# Fitting a minibinder to a hemerythrin family protein

The binder covers a mostly helical surface of its target, a hemerythrin family protein from Desulfomicrobiaceae, where acidic and polar side chains lie among exposed leucines.

Target sequence: MLQSFPVEWEPHFATGIPSVDEQHQKLIAILNDLAATVEAGPTHKQLLDIVAQLADYAQYHFADEERIMEAMDYAEMDEHRLEHQTFINQIELFDLDAILATEGLAAEMLHYLKTWLCDHILGIDQRLGQAWARHHATGREAT

Starting 90-residue minibinder: NIRMELYELYNFFSKKLFSRAKRILKDLDDDDDDDDDDDRRRRLIKKLKKVLKILRILNFLFYFLMRNPDKLTEETIDAFAAIFDDLISQ

The predicted pose of the binder on its target:
Amino acid sequence: MLQSFPVEWEPHFATGIPSVDEQHQKLIAILNDLAATVEAGPTHKQLLDIVAQLADYAQYHFADEERIMEAMDYAEMDEHRLEHQTFINQIELFDLDAILATEGLAAEMLHYLKTWLCDHILGIDQRLGQAWARHHATGREAT
Amino acid sequence: NIRMELYELYNFFSKKLFSRAKRILKDLDDDDDDDDDDDRRRRLIKKLKKVLKILRILNFLFYFLMRNPDKLTEETIDAFAAIFDDLISQ
């Protein structure tokens, strides 16, 4: 589990959208803070506080991505929004699991959040970045 | 497209199950001071654990199908919907 941390930013993570790339680096930093917190043997409150920090920043980031997609009339916008919702749904499930003191919750949360974030950045966000680059090239020609 | 159908079903069932869990949590918070209400509280916790178990199954099947697109067909979409309609109706 923790031997895969910290997650280091690599050039191939970049979407080419400056605000999105800055926000992705911040999300990775919060995820790495969560991993360090888990390794240190956290109190329940400490764990939930940093997961809440990650969730709050992710919602801000998703709203910014969705605004960019709306401005572009992005063809894959509906699927992308639904993928953002899968993250939100899983955070809500972790909150319920925490109330019931589910065993192994910290390790499960860390694994899910890492996998989801990296797959999102390297998957559909790369396609968003490619569409963004094409849109800006077309927009320069139009204006 | 069939991926979009799966996303929509997943989010539909997740929303229903989270709404149910939130209602159960509200009922737990609204307990009277009657000390003889332990059976009601125990029943509510059991219901909440069942909702969480269904949510875990939902997440597992969703991610399995997303990672195995050769198994993502209209037949498996219909089976997915029927399974969770049944589990939620219980």

All structures and outcomes here are computed, with no experiment behind them. Each mutant carries swaps in the binder and is compared with the current lead, initially the starting design. Residues cited with numbers of 78 or above belong to the target.

## Glu8 to Arg, Phe18 to Leu

How do these helix 1 swaps fare?

Result: A predicted loss. Arg8 gains packing against target Leu82, but Leu18 misses Leu96, which the phenylalanine ring reached. The smaller side chain may cover this hydrophobic patch less well.

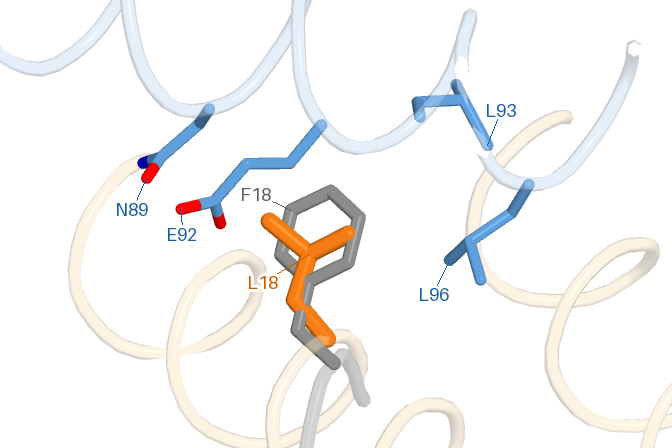
Phe18 to Leu (old side chain gray, new orange) beside target Asn89, Glu92, Leu93 and Leu96 (blue). Each close-up shows one of several predicted models, with close polar atoms joined by dashes; the discussion ignores those that don't recur across predictions.

## Ala21 to Tyr, Arg56 to Pro

What follows from one swap in each helix?

Result: The mutant is expected to be a much weaker binder, and no reliable pose emerges. Ala21 rested against target Leu96, while Arg56 formed a salt bridge with Asp97. Proline removes that charge and probably distorts helix 2; tyrosine may crowd Leu96.

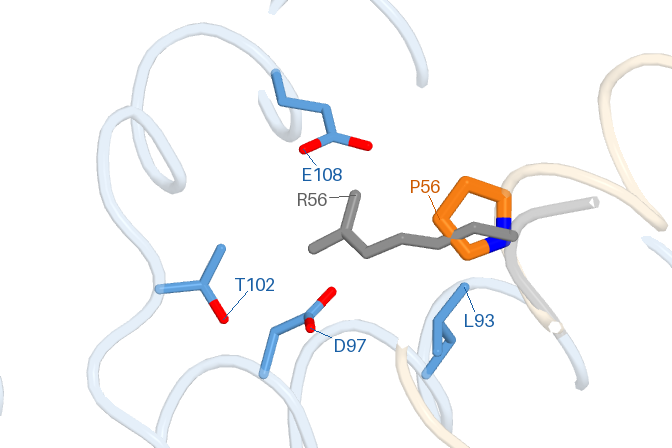
Arg56 to Pro, overlaid on the earlier pose, near target Asp97 and Thr102.

## Leu48 to Ala, Phe62 to Tyr

What if helix 2 loses bulk and gains a hydroxyl?

Result: This is predicted to diminish binding. Ala48 still meets target Leu100, but Tyr62 only grazes Thr86, where phenylalanine packed. The added hydroxyl may fit poorly there.

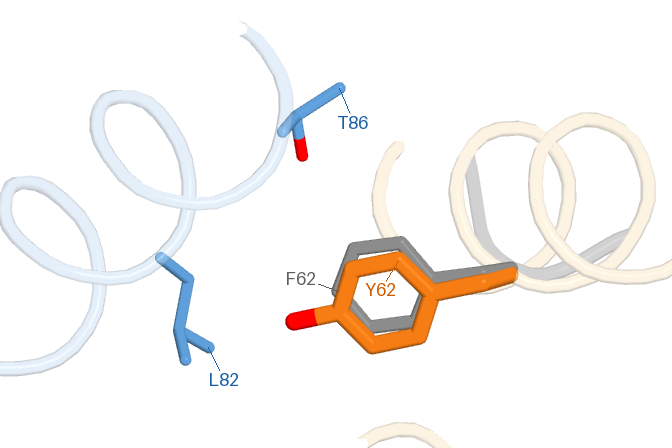
Phe62 to Tyr near target Leu82 and Thr86, with the old binder overlaid on the new pose.

## Asn11 to Gln, Phe18 to His, Leu25 to Trp

How does helix 1 respond to this trio?

Result: The calculation strongly disfavors it and cannot place the binder confidently. Asn11 hydrogen-bonded to target Asn89, Phe18 covered Leu93 and Leu96, and Leu25 met Ile99. Histidine's polarity or tryptophan's bulk may suit those nonpolar neighbors poorly.

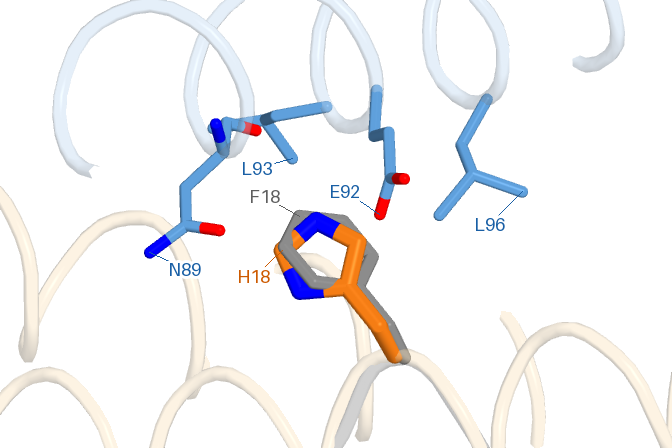
Phe18 to His, overlaid on the earlier pose, near target Leu93 and Leu96.

## Leu55 to Thr, Tyr63 to Val

What do smaller, beta-branched residues do in helix 2?

Result: A weaker binder is expected. Thr55 keeps the contact with target Leu93, but valine cannot make tyrosine's hydrogen bond to Tyr112. Beta-branching may also destabilize the helix.

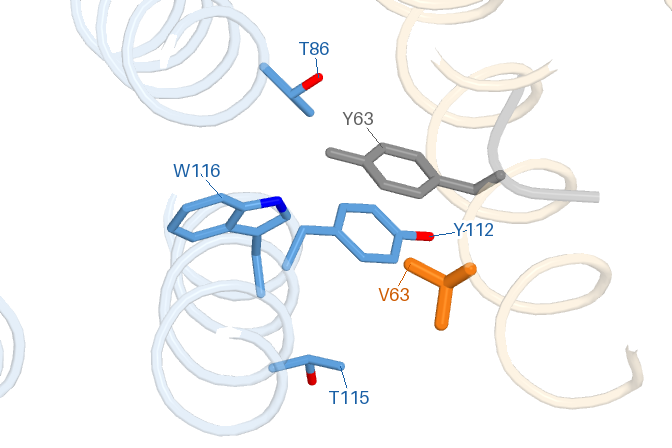
Tyr63 to Val near target Tyr112 and Thr115.

## Asn11 to Leu, Met66 to Arg

What if helix 1 loses an amide and helix 2 gains a charge?

Result: A predicted gain, making this the current lead. Leu11 packs against target Gln85 and Asn89, and binder Tyr10 takes over hydrogen bonding to Asn89. Met66 had no stable partner, whereas Arg66 forms a salt bridge with Glu83. Either swap could be responsible.

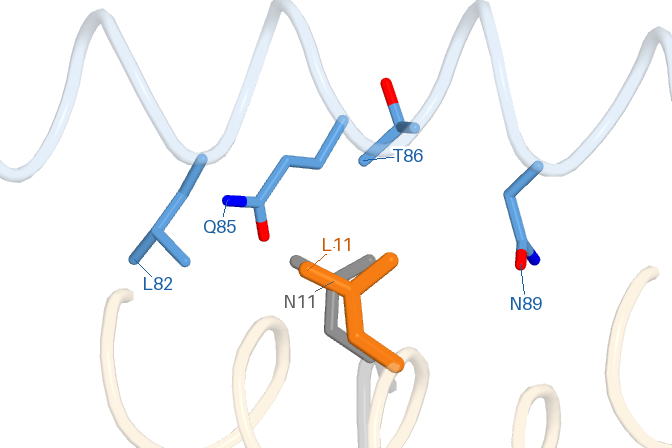
Asn11 to Leu beside target Gln85 and Asn89.

## Leu52 to Val, Asn59 to Pro

How does helix 2 take this pair?

Result: Binding is predicted to diminish sharply. Val52 retains target Leu96 and Leu100 but loses Asp97. Pro59 gives up asparagine's hydrogen bond to Gln90 and, lacking a backbone NH, may bend the helix.

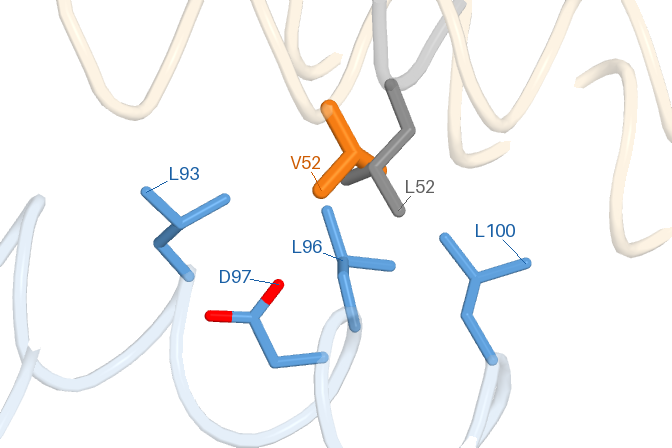
Leu52 to Val near target Leu96, Asp97 and Leu100.

## Arg3 to Thr, Phe18 to Leu

What comes of shortening two helix 1 side chains?

Result: A large predicted loss. Threonine forfeits Arg3's salt bridges with target Glu79 and Glu83, while Leu18 loses the ring's contacts with Leu93 and Leu96. Both charge pairing and hydrophobic coverage appear to suffer.

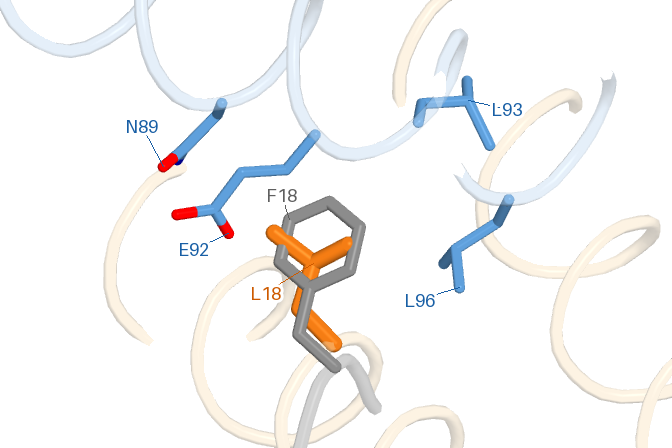
Phe18 to Leu beside target Asn89, Glu92, Leu93 and Leu96.

## Glu8 to Asp, Tyr63 to Asn

How does a short polar residue in each helix fare?

Result: The pair is disfavored by the calculation. Asp8 only brushes target Leu82, where glutamate packed. Asn63 loses tyrosine's packing and hydrogen bond with Tyr112, probably for lack of reach.

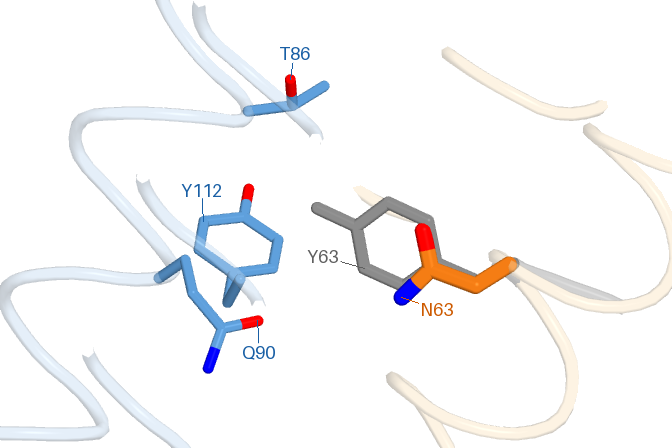
Tyr63 to Asn near target Thr86, Gln90 and Tyr112.

## Leu25 to Tyr, Arg56 to Met

What if helix 1 gains a ring and helix 2 loses a charge?

Result: A far weaker binder is expected. The binder shifts, and Tyr25 leaves target Ile99 for Leu96, Asp97 and Ala98, hydrogen-bonding to the Asp97 backbone. Neutral Met56 loses arginine's salt bridge to Asp97 and hydrogen bond to Thr102, which may have steadied the pose.

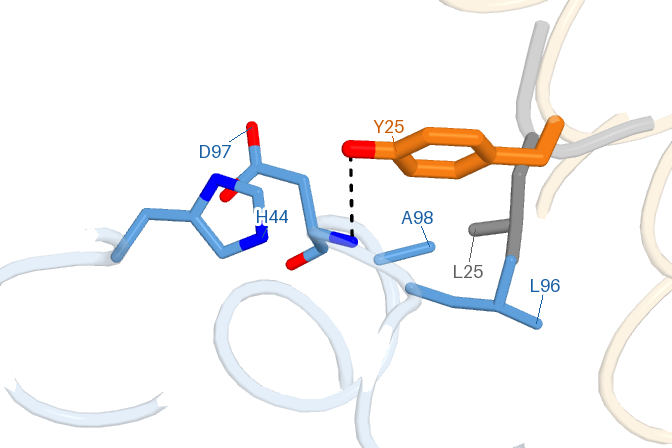
Leu25 to Tyr near target Leu96, Asp97 and Ala98, with the old binder overlaid on the new pose.

## Met4 to His, Leu11 to Lys

What does added polarity do early in helix 1?

Result: It brings a large predicted loss. Met4 lay against target Asp78 and Leu82, and Leu11 against Gln85 and Asn89. Neither replacement holds a lasting contact, perhaps because both prefer water.

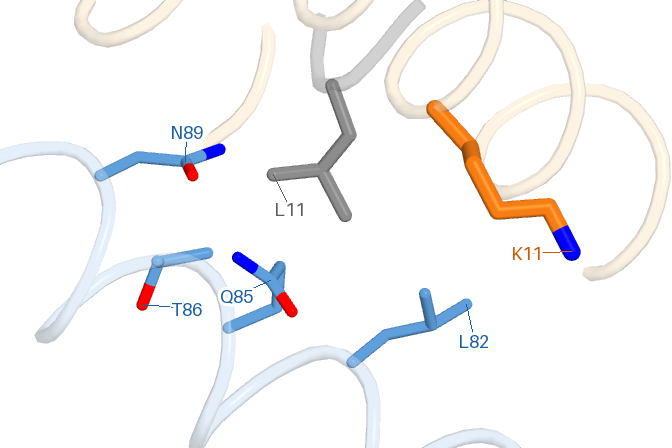
Leu11 to Lys near target Leu82, Gln85 and Asn89.

## Ser14 to Leu, Leu25 to Met, Leu55 to Met

How do these nonpolar replacements across both helices fare?

Result: They are strongly disfavored by the calculation, which finds no convincing pose. Ser14 hydrogen-bonded to target Asn89, which leucine's side chain cannot do. Flexible methionines may also fit Ile99 and Leu93 less snugly than the binder's leucines did.

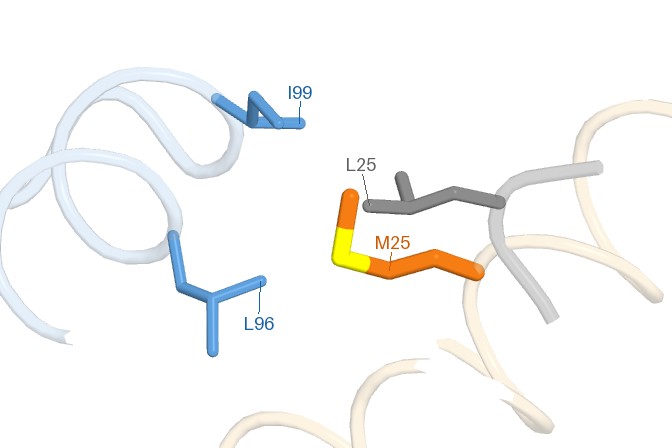
Leu25 to Met near target Leu96 and Ile99.

## Ser14 to Leu, Tyr63 to Ser

What happens when Leu14 comes with a serine in helix 2?

Result: Again a much weaker binder is expected, with no dependable pose. The original residues hydrogen-bonded to target Asn89 and Tyr112, respectively. Leu14 is a recurring suspect, though Ser63 also gives up tyrosine's ring and reach.

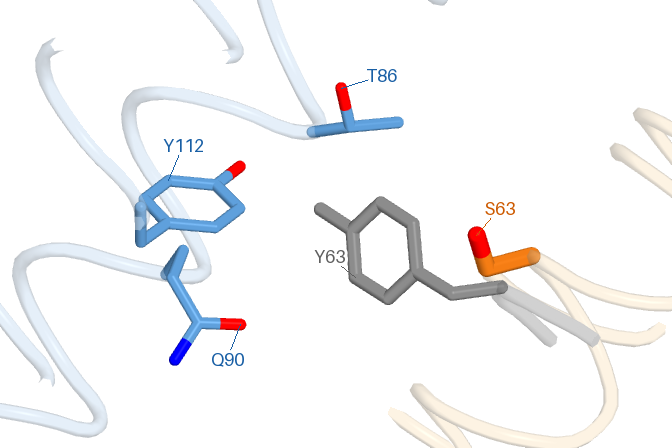
Tyr63 to Ser near target Thr86, Gln90 and Tyr112.

## Ser19 to Lys, Arg56 to Lys

What does a new lysine in each helix do?

Result: The pair is predicted to boost binding and joins the current lead. Lys56 keeps the salt bridge with target Asp97 but drops the hydrogen bond to Thr102. Position 19 has no regular target partner before or after, so the contacts do not explain the gain.

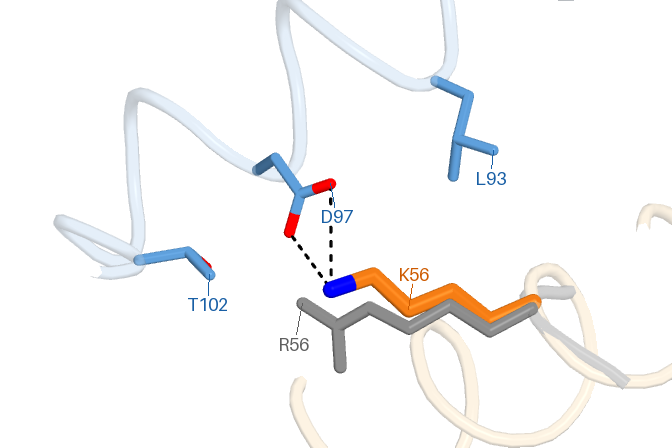
Arg56 to Lys near target Asp97 and Thr102.

## Leu11 to Phe, Phe18 to Asp, Arg66 to Lys

How do a ring and an acid in helix 1 combine with lysine in helix 2?

Result: The predicted loss is large. Phe11 trades target Asn89 for Leu82 and Thr86, and Lys66 preserves the Glu83 salt bridge. Asp18 replaces aromatic packing with a negative charge near Glu92, a likely source of repulsion.

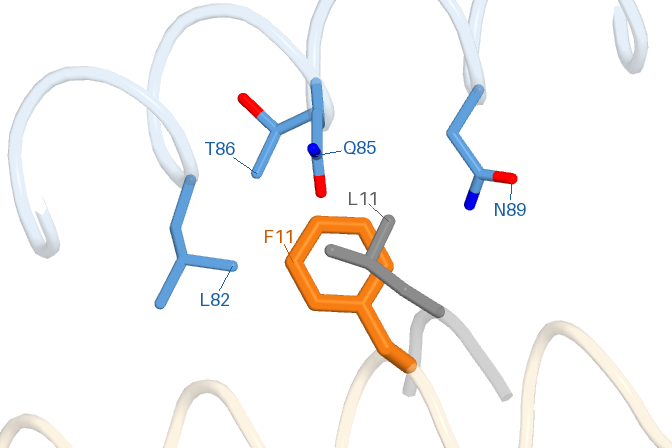
Leu11 to Phe beside target Leu82, Gln85 and Thr86.

## Tyr7 to Gly, Lys22 to Arg, Leu52 to Val

What follows from trimming both helices and exchanging a basic residue?

Result: This mutant is expected to be a stronger binder and becomes the current lead. Arg22 maintains the salt bridge to target Glu92. Val52 exchanges Asp97 for Leu93, a plausibly better nonpolar match. Gly7 surrenders tyrosine's packing and its hydrogen bond to Glu83, while binder Leu11 now reaches Leu82. The contacts only partly explain the gain.

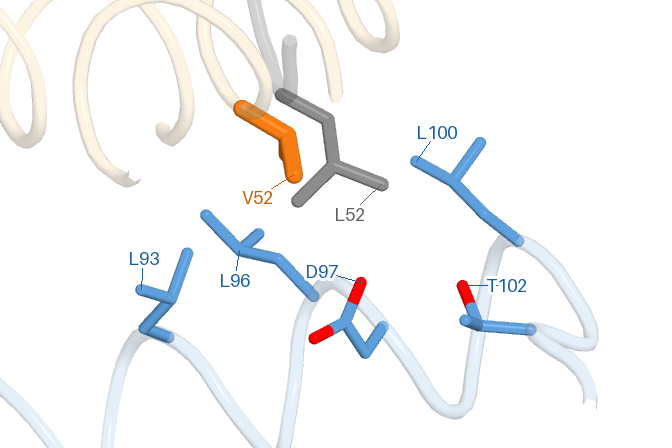
Leu52 to Val among target Leu93, Leu96 and Leu100.

## Met4 to Asn, Leu11 to Ser, Ala21 to Leu

What if nonpolar bulk moves further along helix 1?

Result: A predicted loss. Leu21 meets target Leu96 as alanine did, but Asn4 loses Asp78 and Glu79. Ser11 leaves Gln85 and scarcely reaches Leu82, suggesting that this end benefits from larger nonpolar side chains.

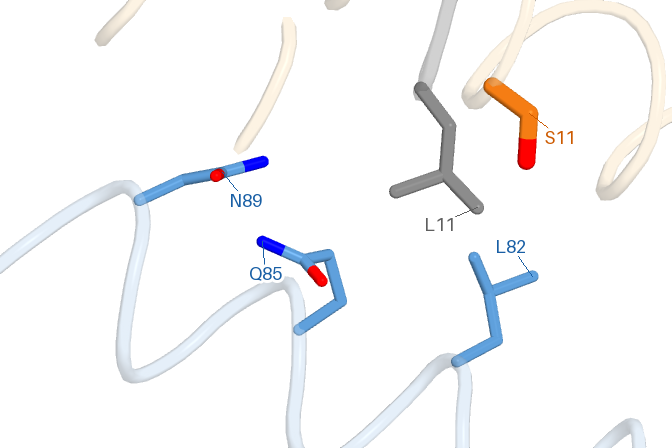
Leu11 to Ser near target Leu82, Gln85 and Asn89.

## Leu55 to Glu, Phe62 to Leu

How does helix 2 respond to gaining an acid and losing a ring?

Result: The swaps are predicted to diminish binding greatly. Glu55 still lies against target Leu93, probably at the cost of partly burying a charge. Leu62 keeps Leu82 but loses the ring's contact with Thr86.

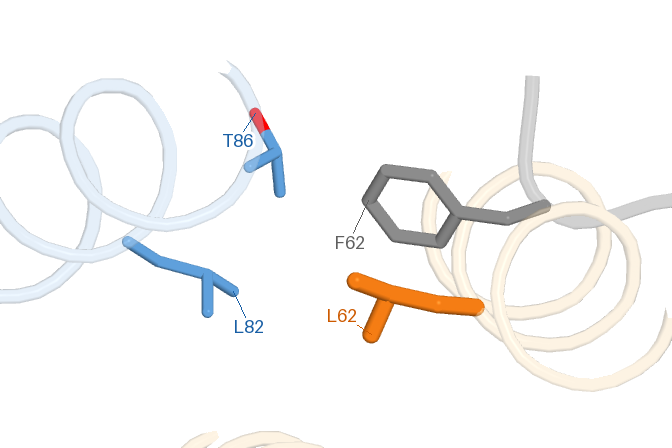
Phe62 to Leu beside target Leu82 and Thr86.

## The final design

The best design is the lead completed by Tyr7 to Gly, Lys22 to Arg and Leu52 to Val. It also carries Asn11 to Leu, Met66 to Arg, Ser19 to Lys and Arg56 to Lys. Its interface is confidently modelled, and it is expected to be a far stronger binder than the start.

Final sequence: NIRMELGELYLFFSKKLFKRARRILKDLDDDDDDDDDDDRRRRLIKKLKKVVKILKILNFLFYFLRRNPDKLTEETIDAFAAIFDDLISQ

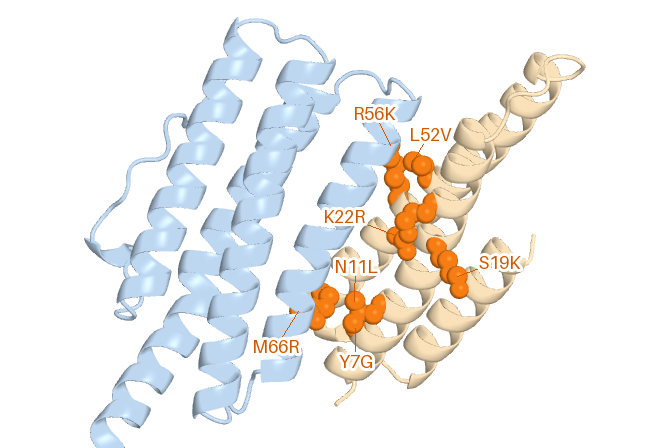
The final complex, with the target pale blue, the binder pale orange and side chains that differ from the start as orange spheres.

## What this target wants

No swap was tested alone, so these preferences are inferred. The predictions favor nonpolar cover for the target's leucines: binder Leu11 and Phe62 on Leu82, and Phe18, Ala21, Leu48, Val52 and Leu55 across Leu93, Leu96 and Leu100. Met4 and Leu25 extend the packing at either end.

They also favor basic binder residues facing target acids: Arg3 with Glu79, Arg22 with Glu92, Lys56 with Asp97 and Arg66 with Glu83. Polar side chains supply hydrogen bonds, from Tyr10 and Ser14 to Asn89, Asn59 to Gln90, and Tyr63 to Thr86 (Tyr112 in earlier leads).

The predictions disfavor prolines in helix 2, acids at binder positions 18 and 55, leucine at 14, lysine or serine at 11, and smaller replacements for Phe18 or Tyr63.